# Mutations in a minibinder for excinuclease ABC subunit A

The target was a protein from Alteromonadales annotated as excinuclease ABC subunit A, and the sequence used may represent a single domain.

Target sequence: MKCKLALAFMLTLLFATPAQAREDILTLPLDELLASEDAKQSLLDVPMFFAGQAHPTIKASKEVTTSRKTNAFNKSDEEACRWVMLSALKVLQDAAQNGGYDAVVNIKSNYDHNEFASSTEYQCGAGTFIAGAALKADLVRFED

Starting sequence of the 68-residue minibinder: EIYLYDDGFTSDEAEELFDGMVKSGFSEEEAIRQLYEEAKRPMKNSDVFIAKFRYKGRDVEIIARKNQ

In silico complex, binder last:
């Protein structure tokens, strides 16, 4: 792994000892996320169906993945996780809208390439300064 | 399968996080190191992390790449 920390003048010369960054893998309720004011303000009106949730019959689909990070500093893990998950969901919604799809279906976590499929919970990697979420899903068009 | 956009922070998010760390008592050097170490953990799903911002009239750029 190559890092270009040297671009910041003499500041990079003092990186002698690494501190281990915290990572906690959380599972959190989807219903609280989707009912939050943050979700109302940030998500599009593209329908979303998490893995295991019922949806209309699919005519066409395309599998997609995304991974997002957000600032977690001075936030609780739950708040940072809410933001990063909403960010990842919005990427999927934007892709569906821009691609002329009707919905995002079969949404599940793919954090660290480990699938977590739940109809009631989502997964987040919480750190002190950065939180992350990774998703797999299908962009779909429904049958008429 | 199509991989959708996965870039680290916007410039505003990176600046905000860095400023917050410094205001809470981290040295500038420690704050940069923490950003680098935090970035490496979430990189399990992506090949690159980039944070760019301006600080005290200077450009700061942190780039971490898998397998380099």
């Amino acid at each position: 792994m190559k890092c270009k920390l040297a671009l910041a003048f003499m500041l990079t010369l003092l990186f002698a000892t690494p501190a281990q960054a915290r990572e906690d893998i959380l599972t959190l309720p989807l219903d609280e996320l989707l009912a939050s004011e943050d979700a109302k303000q940030s998500l599009l009106d593209v329908p979303m169906f998490f893995a295991g949730q019922a949806h209309p019959t699919i005519k066409a689909s395309k599998e997609v993945t995304t991974s997002r990070k957000t600032n977690a500093f001075n936030k609780s893990d739950e708040e940072a996780c809410r933001w990063v998950m909403l960010s990842a969901l919005k990427v999927l919604q934007d892709a569906a809208q821009n691609g002329g799809y009707d919905a995002v279906v079969n949404i599940k976590s793919n954090y660290d390439h480990n699938e977590f499929a739940s109809s009631t919970e989502y997964q987040c990697g919480a750190g002190t300064f950065i939180a992350g979420a990774a998703l797999k899903a299908d962009l779909v068009r429904f049958e008429d | 399968e199509i991989y959708l956009y996965d870039d680290g922070f916007t410039s505003d998010e990176a600046e905000e996080l860095f400023d917050g760390m410094v205001k809470s008592g981290f040295s500038e050097e420690e704050a940069i190191r923490q950003l680098y170490e935090e970035a490496k953990r979430p990189m399990k799903n992506s090949d690159v992390f980039i944070a760019k911002f301006r600080y005290k009239g200077r450009d700061v750029e942190i780039i971490a790449r898998k397998n380099q």

The site on the target centred on a strand running from Lys62 to Asn71, with the helical residues Val91 and Ala95 near one end and the hydrophobic Phe73, Phe129 and Ile130 near the other. Loops carrying Ala21 to Glu23 and Asn110 to His113 bordered it. All structures were computed, and each effect was judged by comparing predicted interfaces, with nothing measured experimentally.

1. The first variant put lysine in place of Tyr3, which lay in the binder's N-terminal loop against the target's Thr65. The mutation was predicted to be neutral, and the starting design was retained. Lysine only grazed Thr65, suggesting that the aromatic ring's contact there contributed little.

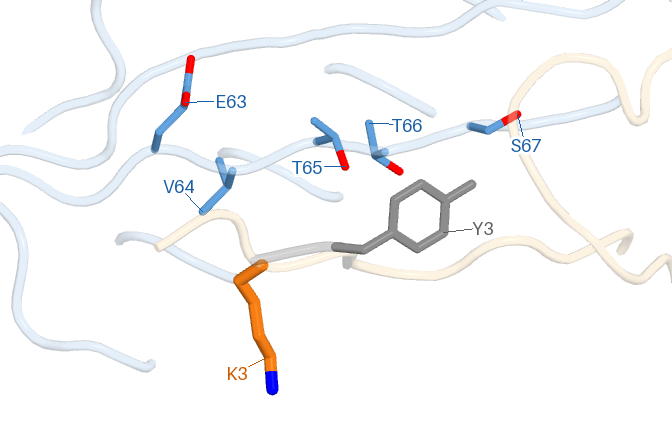
Lysine (orange) in place of the binder's Tyr3 (gray), with target residues Glu63 to Ser67 in blue. These views use one predicted model apiece and draw its polar contacts as dashes; the discussion ignores those that don't recur across predictions.

2. Leucine was tried in place of Phe9, a loop residue that touched the target's Lys69, Thr70, Asn71 and Ile130. This variant was a better predicted binder and became the best design so far. Leucine kept only the Lys69 and Thr70 contacts, but the binder's Phe49 now reached the target's Ile130, while its Asp6 and Glu16 made polar contacts with the target's Arg68 and Lys75, respectively. A smaller hydrophobic side chain may have let the surrounding interface settle more closely.

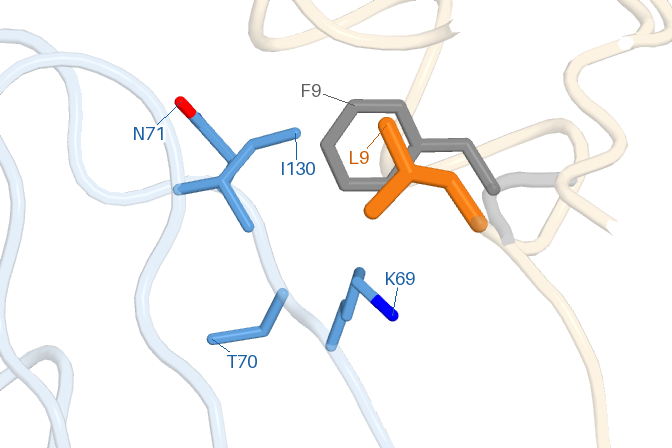
Leucine in place of Phe9, beside the target's Lys69, Thr70, Asn71 and Ile130.

3. Next came glutamine in place of Leu9, which rested against the target's Lys69 and Thr70. The result was a poorer predicted binder, so leucine stayed. The complex could not be modelled reliably, leaving glutamine's contacts unknown. Taken with the phenylalanine result, this suggested a preference for a nonpolar side chain of moderate size.

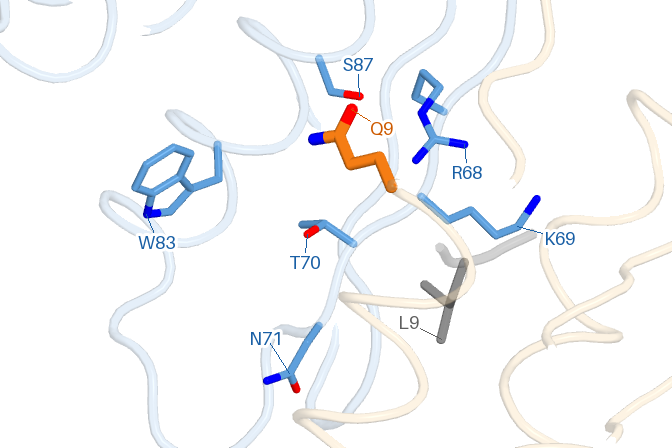
Glutamine in place of Leu9, overlaid on the earlier design's pose near the target's Arg68 to Asn71, Trp83 and Ser87.

4. Methionine went in place of Ile2, a loop residue that touched the target's Lys62 and shared a backbone hydrogen bond with its Glu63. Predicted binding was about the same, and isoleucine was kept. Methionine lost the Lys62 contact but paired with the backbone of both Glu63 and Thr65. Such pairing needs no particular side chain, which probably explained the tolerance.

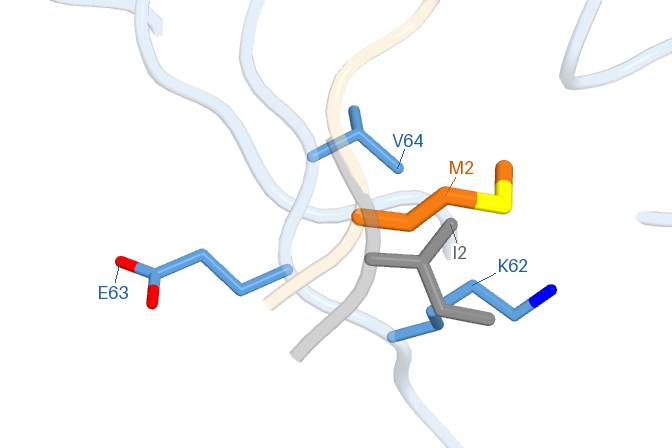
Methionine in place of Ile2, alongside the target's Lys62, Glu63 and Val64.

5. This variant had phenylalanine in place of Tyr5, a loop residue that only brushed the target's Thr65. It was an equivalent predicted binder and was not carried forward. Phenylalanine made no consistent contact with the target, so the missing hydroxyl group appeared to have had little role at the interface.

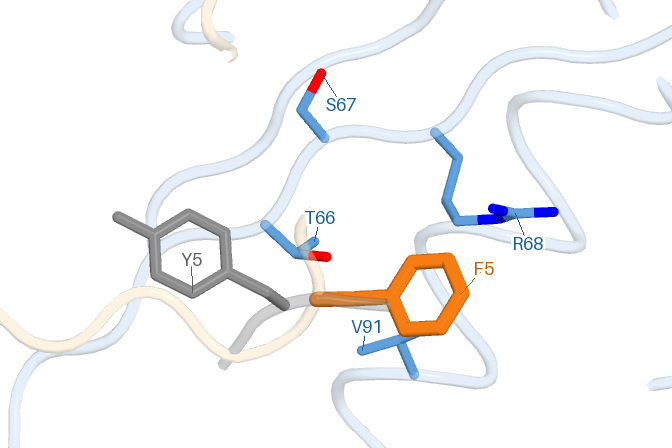
Phenylalanine in place of Tyr5, with the target's Thr66, Ser67, Arg68 and Val91.

6. In the binder's second helix, arginine was put in place of Glu38, which lay against the target's Phe129 and Ile130. The mutation was predicted to be deleterious and was dropped. Arginine kept both contacts and added the target's Ala21, so lost packing did not explain the result. An acidic group may have suited the backbone NH groups of this stretch better than a positive one.

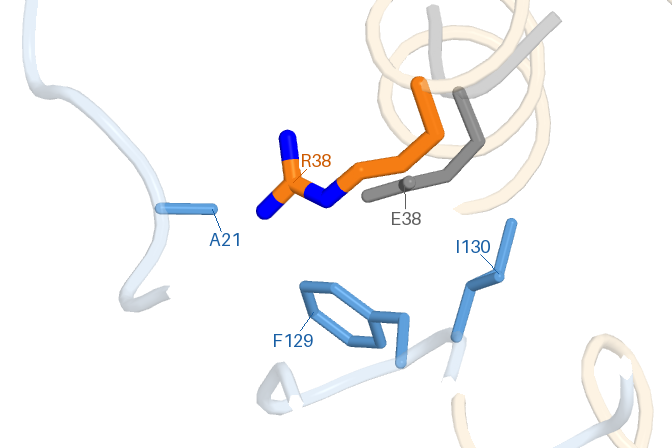
Arginine in place of Glu38, near the target's Ala21, Phe129 and Ile130.

7. A turn earlier in that helix, leucine went in place of Gln34, which leaned on the target's Phe129. This gave a better predicted binder, now the best design so far. Leucine made only glancing contact with Phe129, so the contacts offered no clear explanation. It may have stabilised the helix or provided less polar surroundings for the ring.

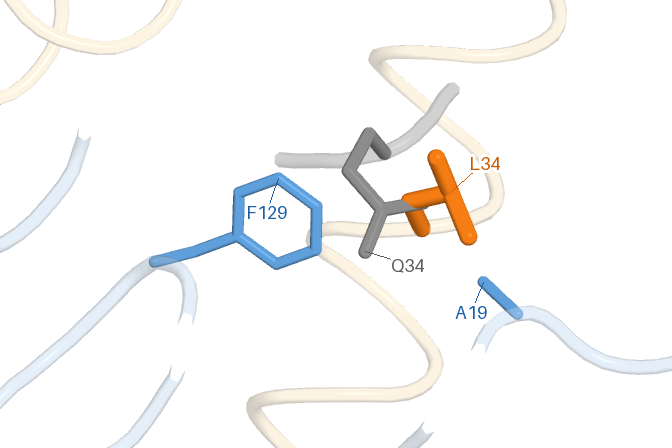
Leucine in place of Gln34, with the target's Ala19 and Phe129.

8. Methionine was introduced in place of Pro42, a second-helix residue with no consistent target contact at this stage. The variant was a far better predicted binder and was carried forward. Methionine reached the target's Glu23, Ile130 and Ala131, and its backbone hydrogen-bonded to Lys69. The binder's Leu35 also met the target's Phe129, and its Glu38 bonded to the backbone of the target's Thr128. Filling space at the interface and relieving the helix of a proline could both have contributed.

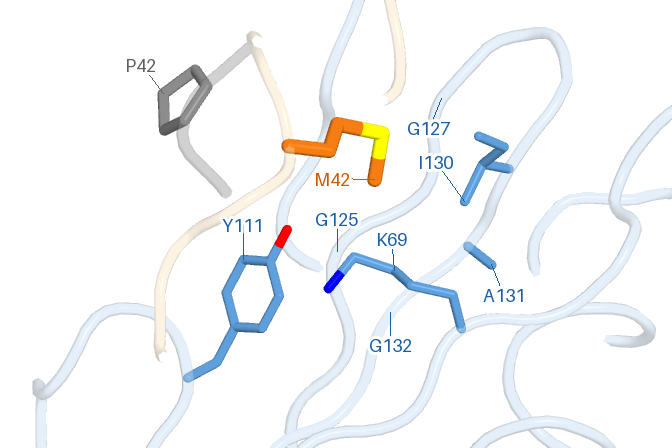
Methionine in place of Pro42, with the earlier binder overlaid on the new pose near the target's Lys69, Tyr111, Ile130 and Ala131.

9. Aspartate was tried in place of Glu38, which by now touched the target's Gly127 and Phe129 and hydrogen-bonded to its backbone from Thr128 to Ile130. The predicted effect was neutral, and glutamate remained. Aspartate preserved the bonds to Phe129 and Ile130. Set beside the arginine result, this implied that the carboxylate mattered more than side-chain length.

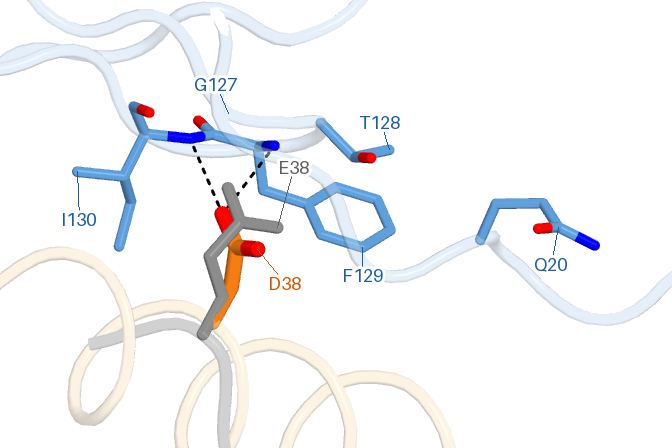
Aspartate in place of Glu38, next to the target's Gly127 to Ile130.

10. In the first helix, glutamate went in place of Asp12, which had no lasting contact with the target. The variant was neither a better nor a poorer predicted binder and was set aside. Glutamate found no target partner either, and keeping the same charge away from the interface presumably changed little.

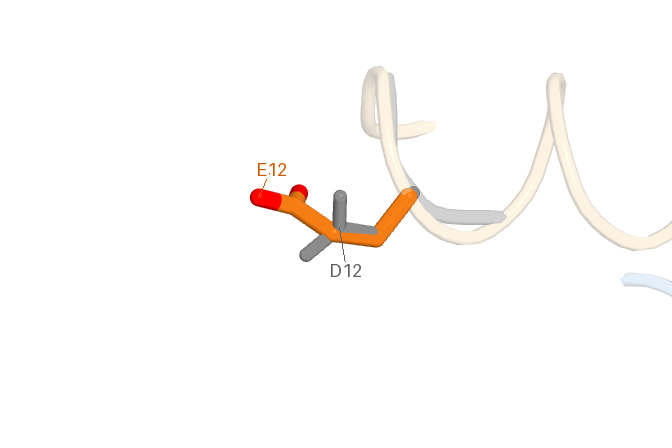
Glutamate in place of Asp12, with no target residue near enough to show.

11. The next variant carried methionine in place of Ala39, a second-helix residue just within reach of the target's Ile130. Predicted to be beneficial, the mutation joined the best design so far. Methionine settled against Ile130, as did the binder's Glu38, and the backbone of the binder's Met43 bonded to the target's Lys69. Fuller burial of Ile130 probably outweighed the loss of polar contacts made by the binder's Asp7.

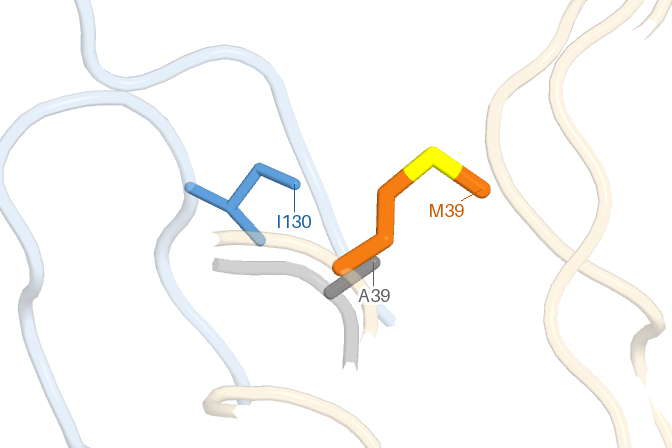
Methionine in place of Ala39, beside the target's Ile130.

12. Tyrosine was put in place of Met43, a second-helix residue whose backbone hydrogen-bonded to the target's Lys69. This produced a far poorer predicted binder, and methionine was retained. The backbone bond survived, and the binder's Asp7 gained a salt bridge to the target's Arg68, so the contacts did not account for the drop. The rigid ring may have fitted poorly where a flexible chain had sat.

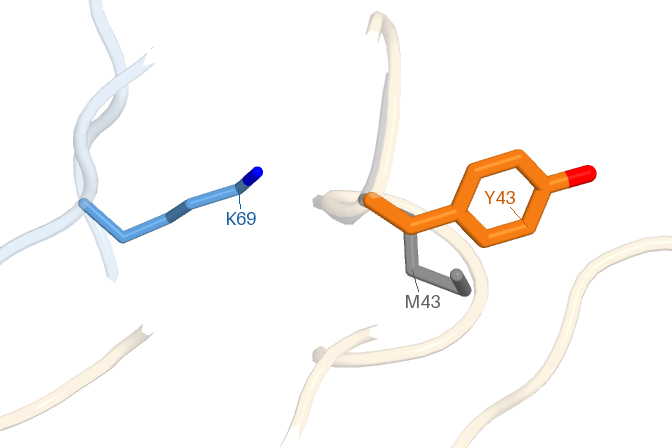
Tyrosine in place of Met43, near the target's Lys69.

13. In the loop after that helix, serine went in place of Asn45, which hydrogen-bonded to the target's backbone at Asn110 and Asp112 and touched Asp112 and His113. The mutation was predicted to be deleterious and was not kept. Serine engaged only His113, and the bond between the binder's Met43 and the target's Lys69 disappeared. Serine was probably too short to reproduce the amide's bonds to the target backbone.

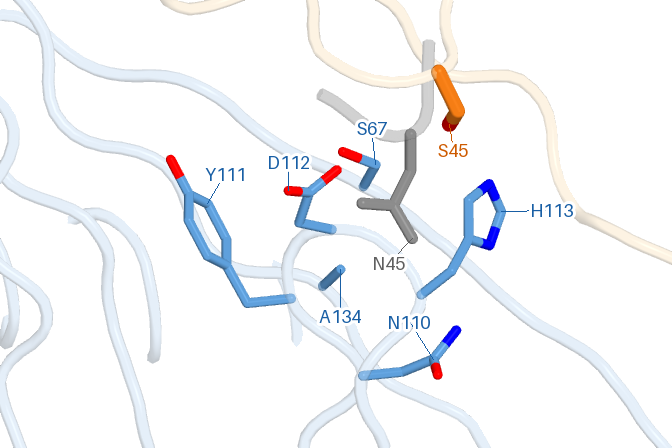
Serine in place of Asn45, with the target's Asn110 to His113, Ser67 and Ala134.

14. Tyrosine was tried in place of Leu4, a loop residue nestled among the target's Val64, Val91 and Ala95, with backbone hydrogen bonds to Thr65 and Thr66. The variant was a comparable predicted binder, so leucine stayed. Tyrosine lay against Thr65 and Ser67 instead, while the binder's Tyr3 took over the backbone pairing with Thr65 and its Tyr5 reached Ala95. The segment apparently compensated by shifting along the target.

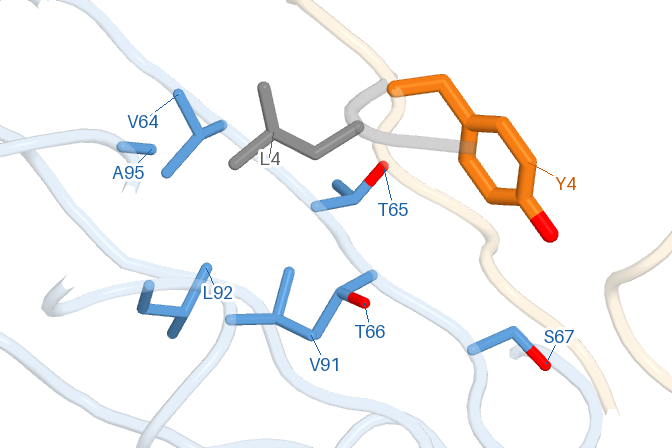
Tyrosine in place of Leu4, with the target's Val64 to Ser67, Val91, Leu92 and Ala95.

15. This variant had threonine in place of Ser46, a loop residue hydrogen-bonded to the target's Lys69. Predicted binding was essentially unchanged, and serine was kept. Threonine maintained that bond and added one to the target's Ser67, suggesting that either small hydroxyl-bearing side chain could serve.

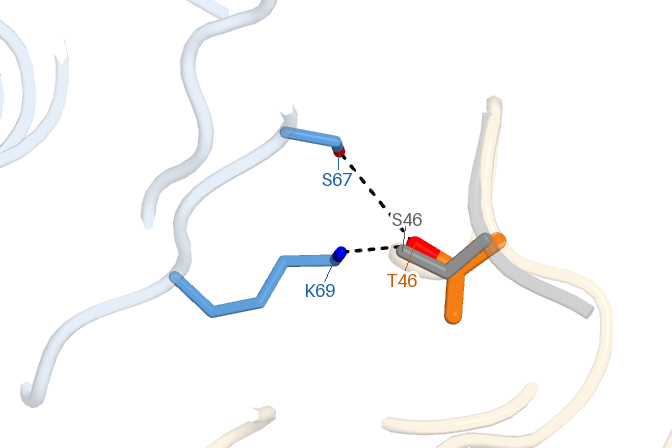
Threonine in place of Ser46, beside the target's Ser67 and Lys69.

16. Glutamine was introduced in place of Leu17, which extended from the first helix to the target's Asn71, Phe73 and Phe129. A poorer predicted binder resulted, and the mutation was discarded. Glutamine kept those neighbours and hydrogen-bonded to the target's backbone at Ala72 and Phe73, but the binder's Phe26 lost contact with Phe129. The new bonds probably did not repay the cost of taking an amide out of water and placing it among aromatic rings.

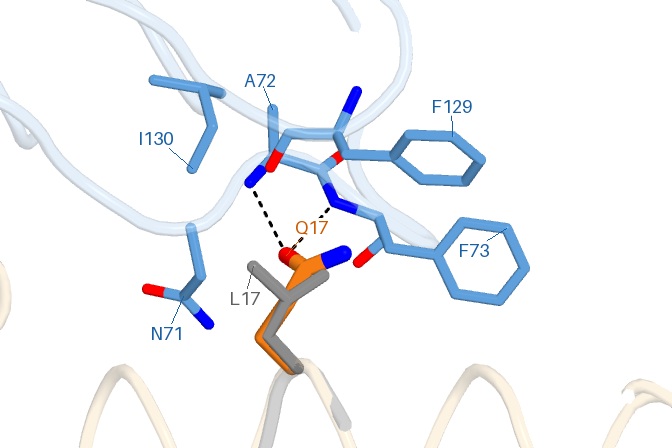
Glutamine in place of Leu17, among the target's Asn71, Ala72, Phe73, Phe129 and Ile130.

17. Lysine was again put in place of Tyr3, which now lay along the target's Thr65, Thr66 and Ser67. The mutation was predicted to be neutral in this background too and was not adopted. Lysine made only faint contact with Thr65, so even the ring's broader footprint seemed dispensable.

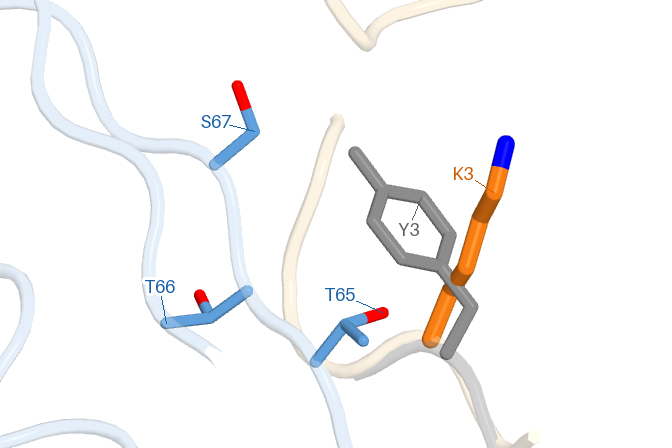
Lysine in place of Tyr3, alongside the target's Thr65, Thr66 and Ser67.

18. In the binder's second strand, proline went in place of Ala64, which had no persistent target contact. The predicted effect was deleterious, so alanine remained. Proline also stayed clear of the target, yet the binder's Met43 and Lys44 lost their respective bonds to the target's Lys69 and Asp112. Lacking a backbone NH, proline may have disturbed the strand and altered the interface indirectly.

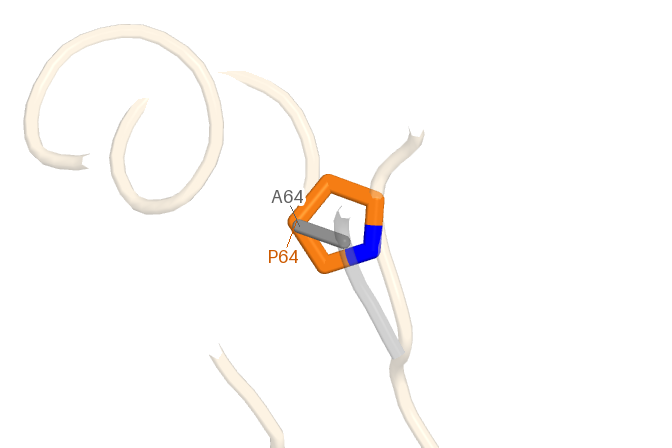
Proline in place of Ala64, with no target residue close enough to appear.

19. Leucine was tried in place of Lys44, a loop residue that formed salt bridges with the target's Glu23 and Asp112 and touched its Tyr111. The variant was a similar predicted binder, and lysine was retained. Leucine lay against the target's Lys69, Tyr111 and Gly132 to Ala134, where nonpolar packing apparently made up for the lost salt bridges.

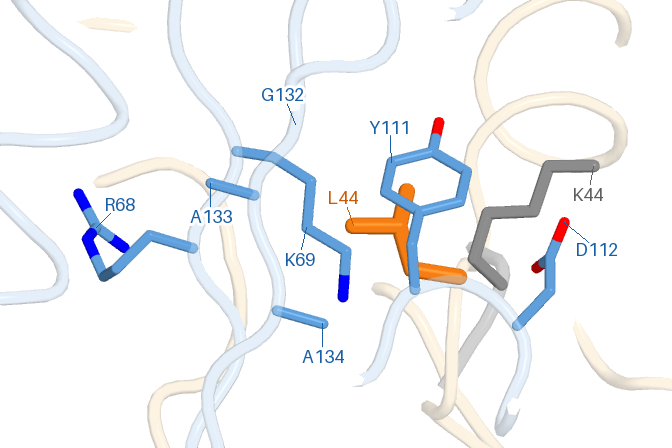
Leucine in place of Lys44, near the target's Lys69, Tyr111, Asp112 and Gly132 to Ala134.

The best design overall was variant 11, a far better predicted binder than the start, with a confidently modelled interface. It carried leucine in place of both Phe9 and Gln34, and methionine in place of both Ala39 and Pro42.

Final sequence: EIYLYDDGLTSDEAEELFDGMVKSGFSEEEAIRLLYEEMKRMMKNSDVFIAKFRYKGRDVEIIARKNQ

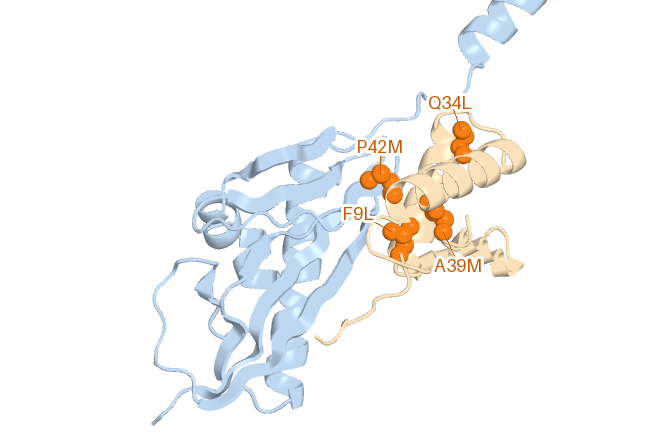
The final complex, with the target in pale blue, the binder in pale orange and the side chains that differed from the start as orange spheres.

The predictions favored a binder that covered the target's Phe73, Phe129 and Ile130 with nonpolar side chains. Methionine at binder position 42 gave the largest gain, and methionine at 39 and leucine at 34 each helped. The binder's Leu17, Met21 and Phe26 completed this cover, although the last two were never varied. At position 9, beside the target's Lys69 and Thr70, leucine was preferred to both phenylalanine and glutamine.

Among polar groups, the predictions favored those that reached the target's backbone: a carboxylate at binder position 38 and asparagine at 45. The binder's N-terminal segment paired with the target strand through its backbone and tolerated every side chain tried at positions 2 to 5. Position 44 accepted lysine or leucine, and position 46 serine or threonine.

The binder mutations to avoid, according to the predictions, were glutamine at the nonpolar positions 9 and 17, arginine at 38, serine at 45, proline in the strand at 64 and, above all, tyrosine in place of Met43.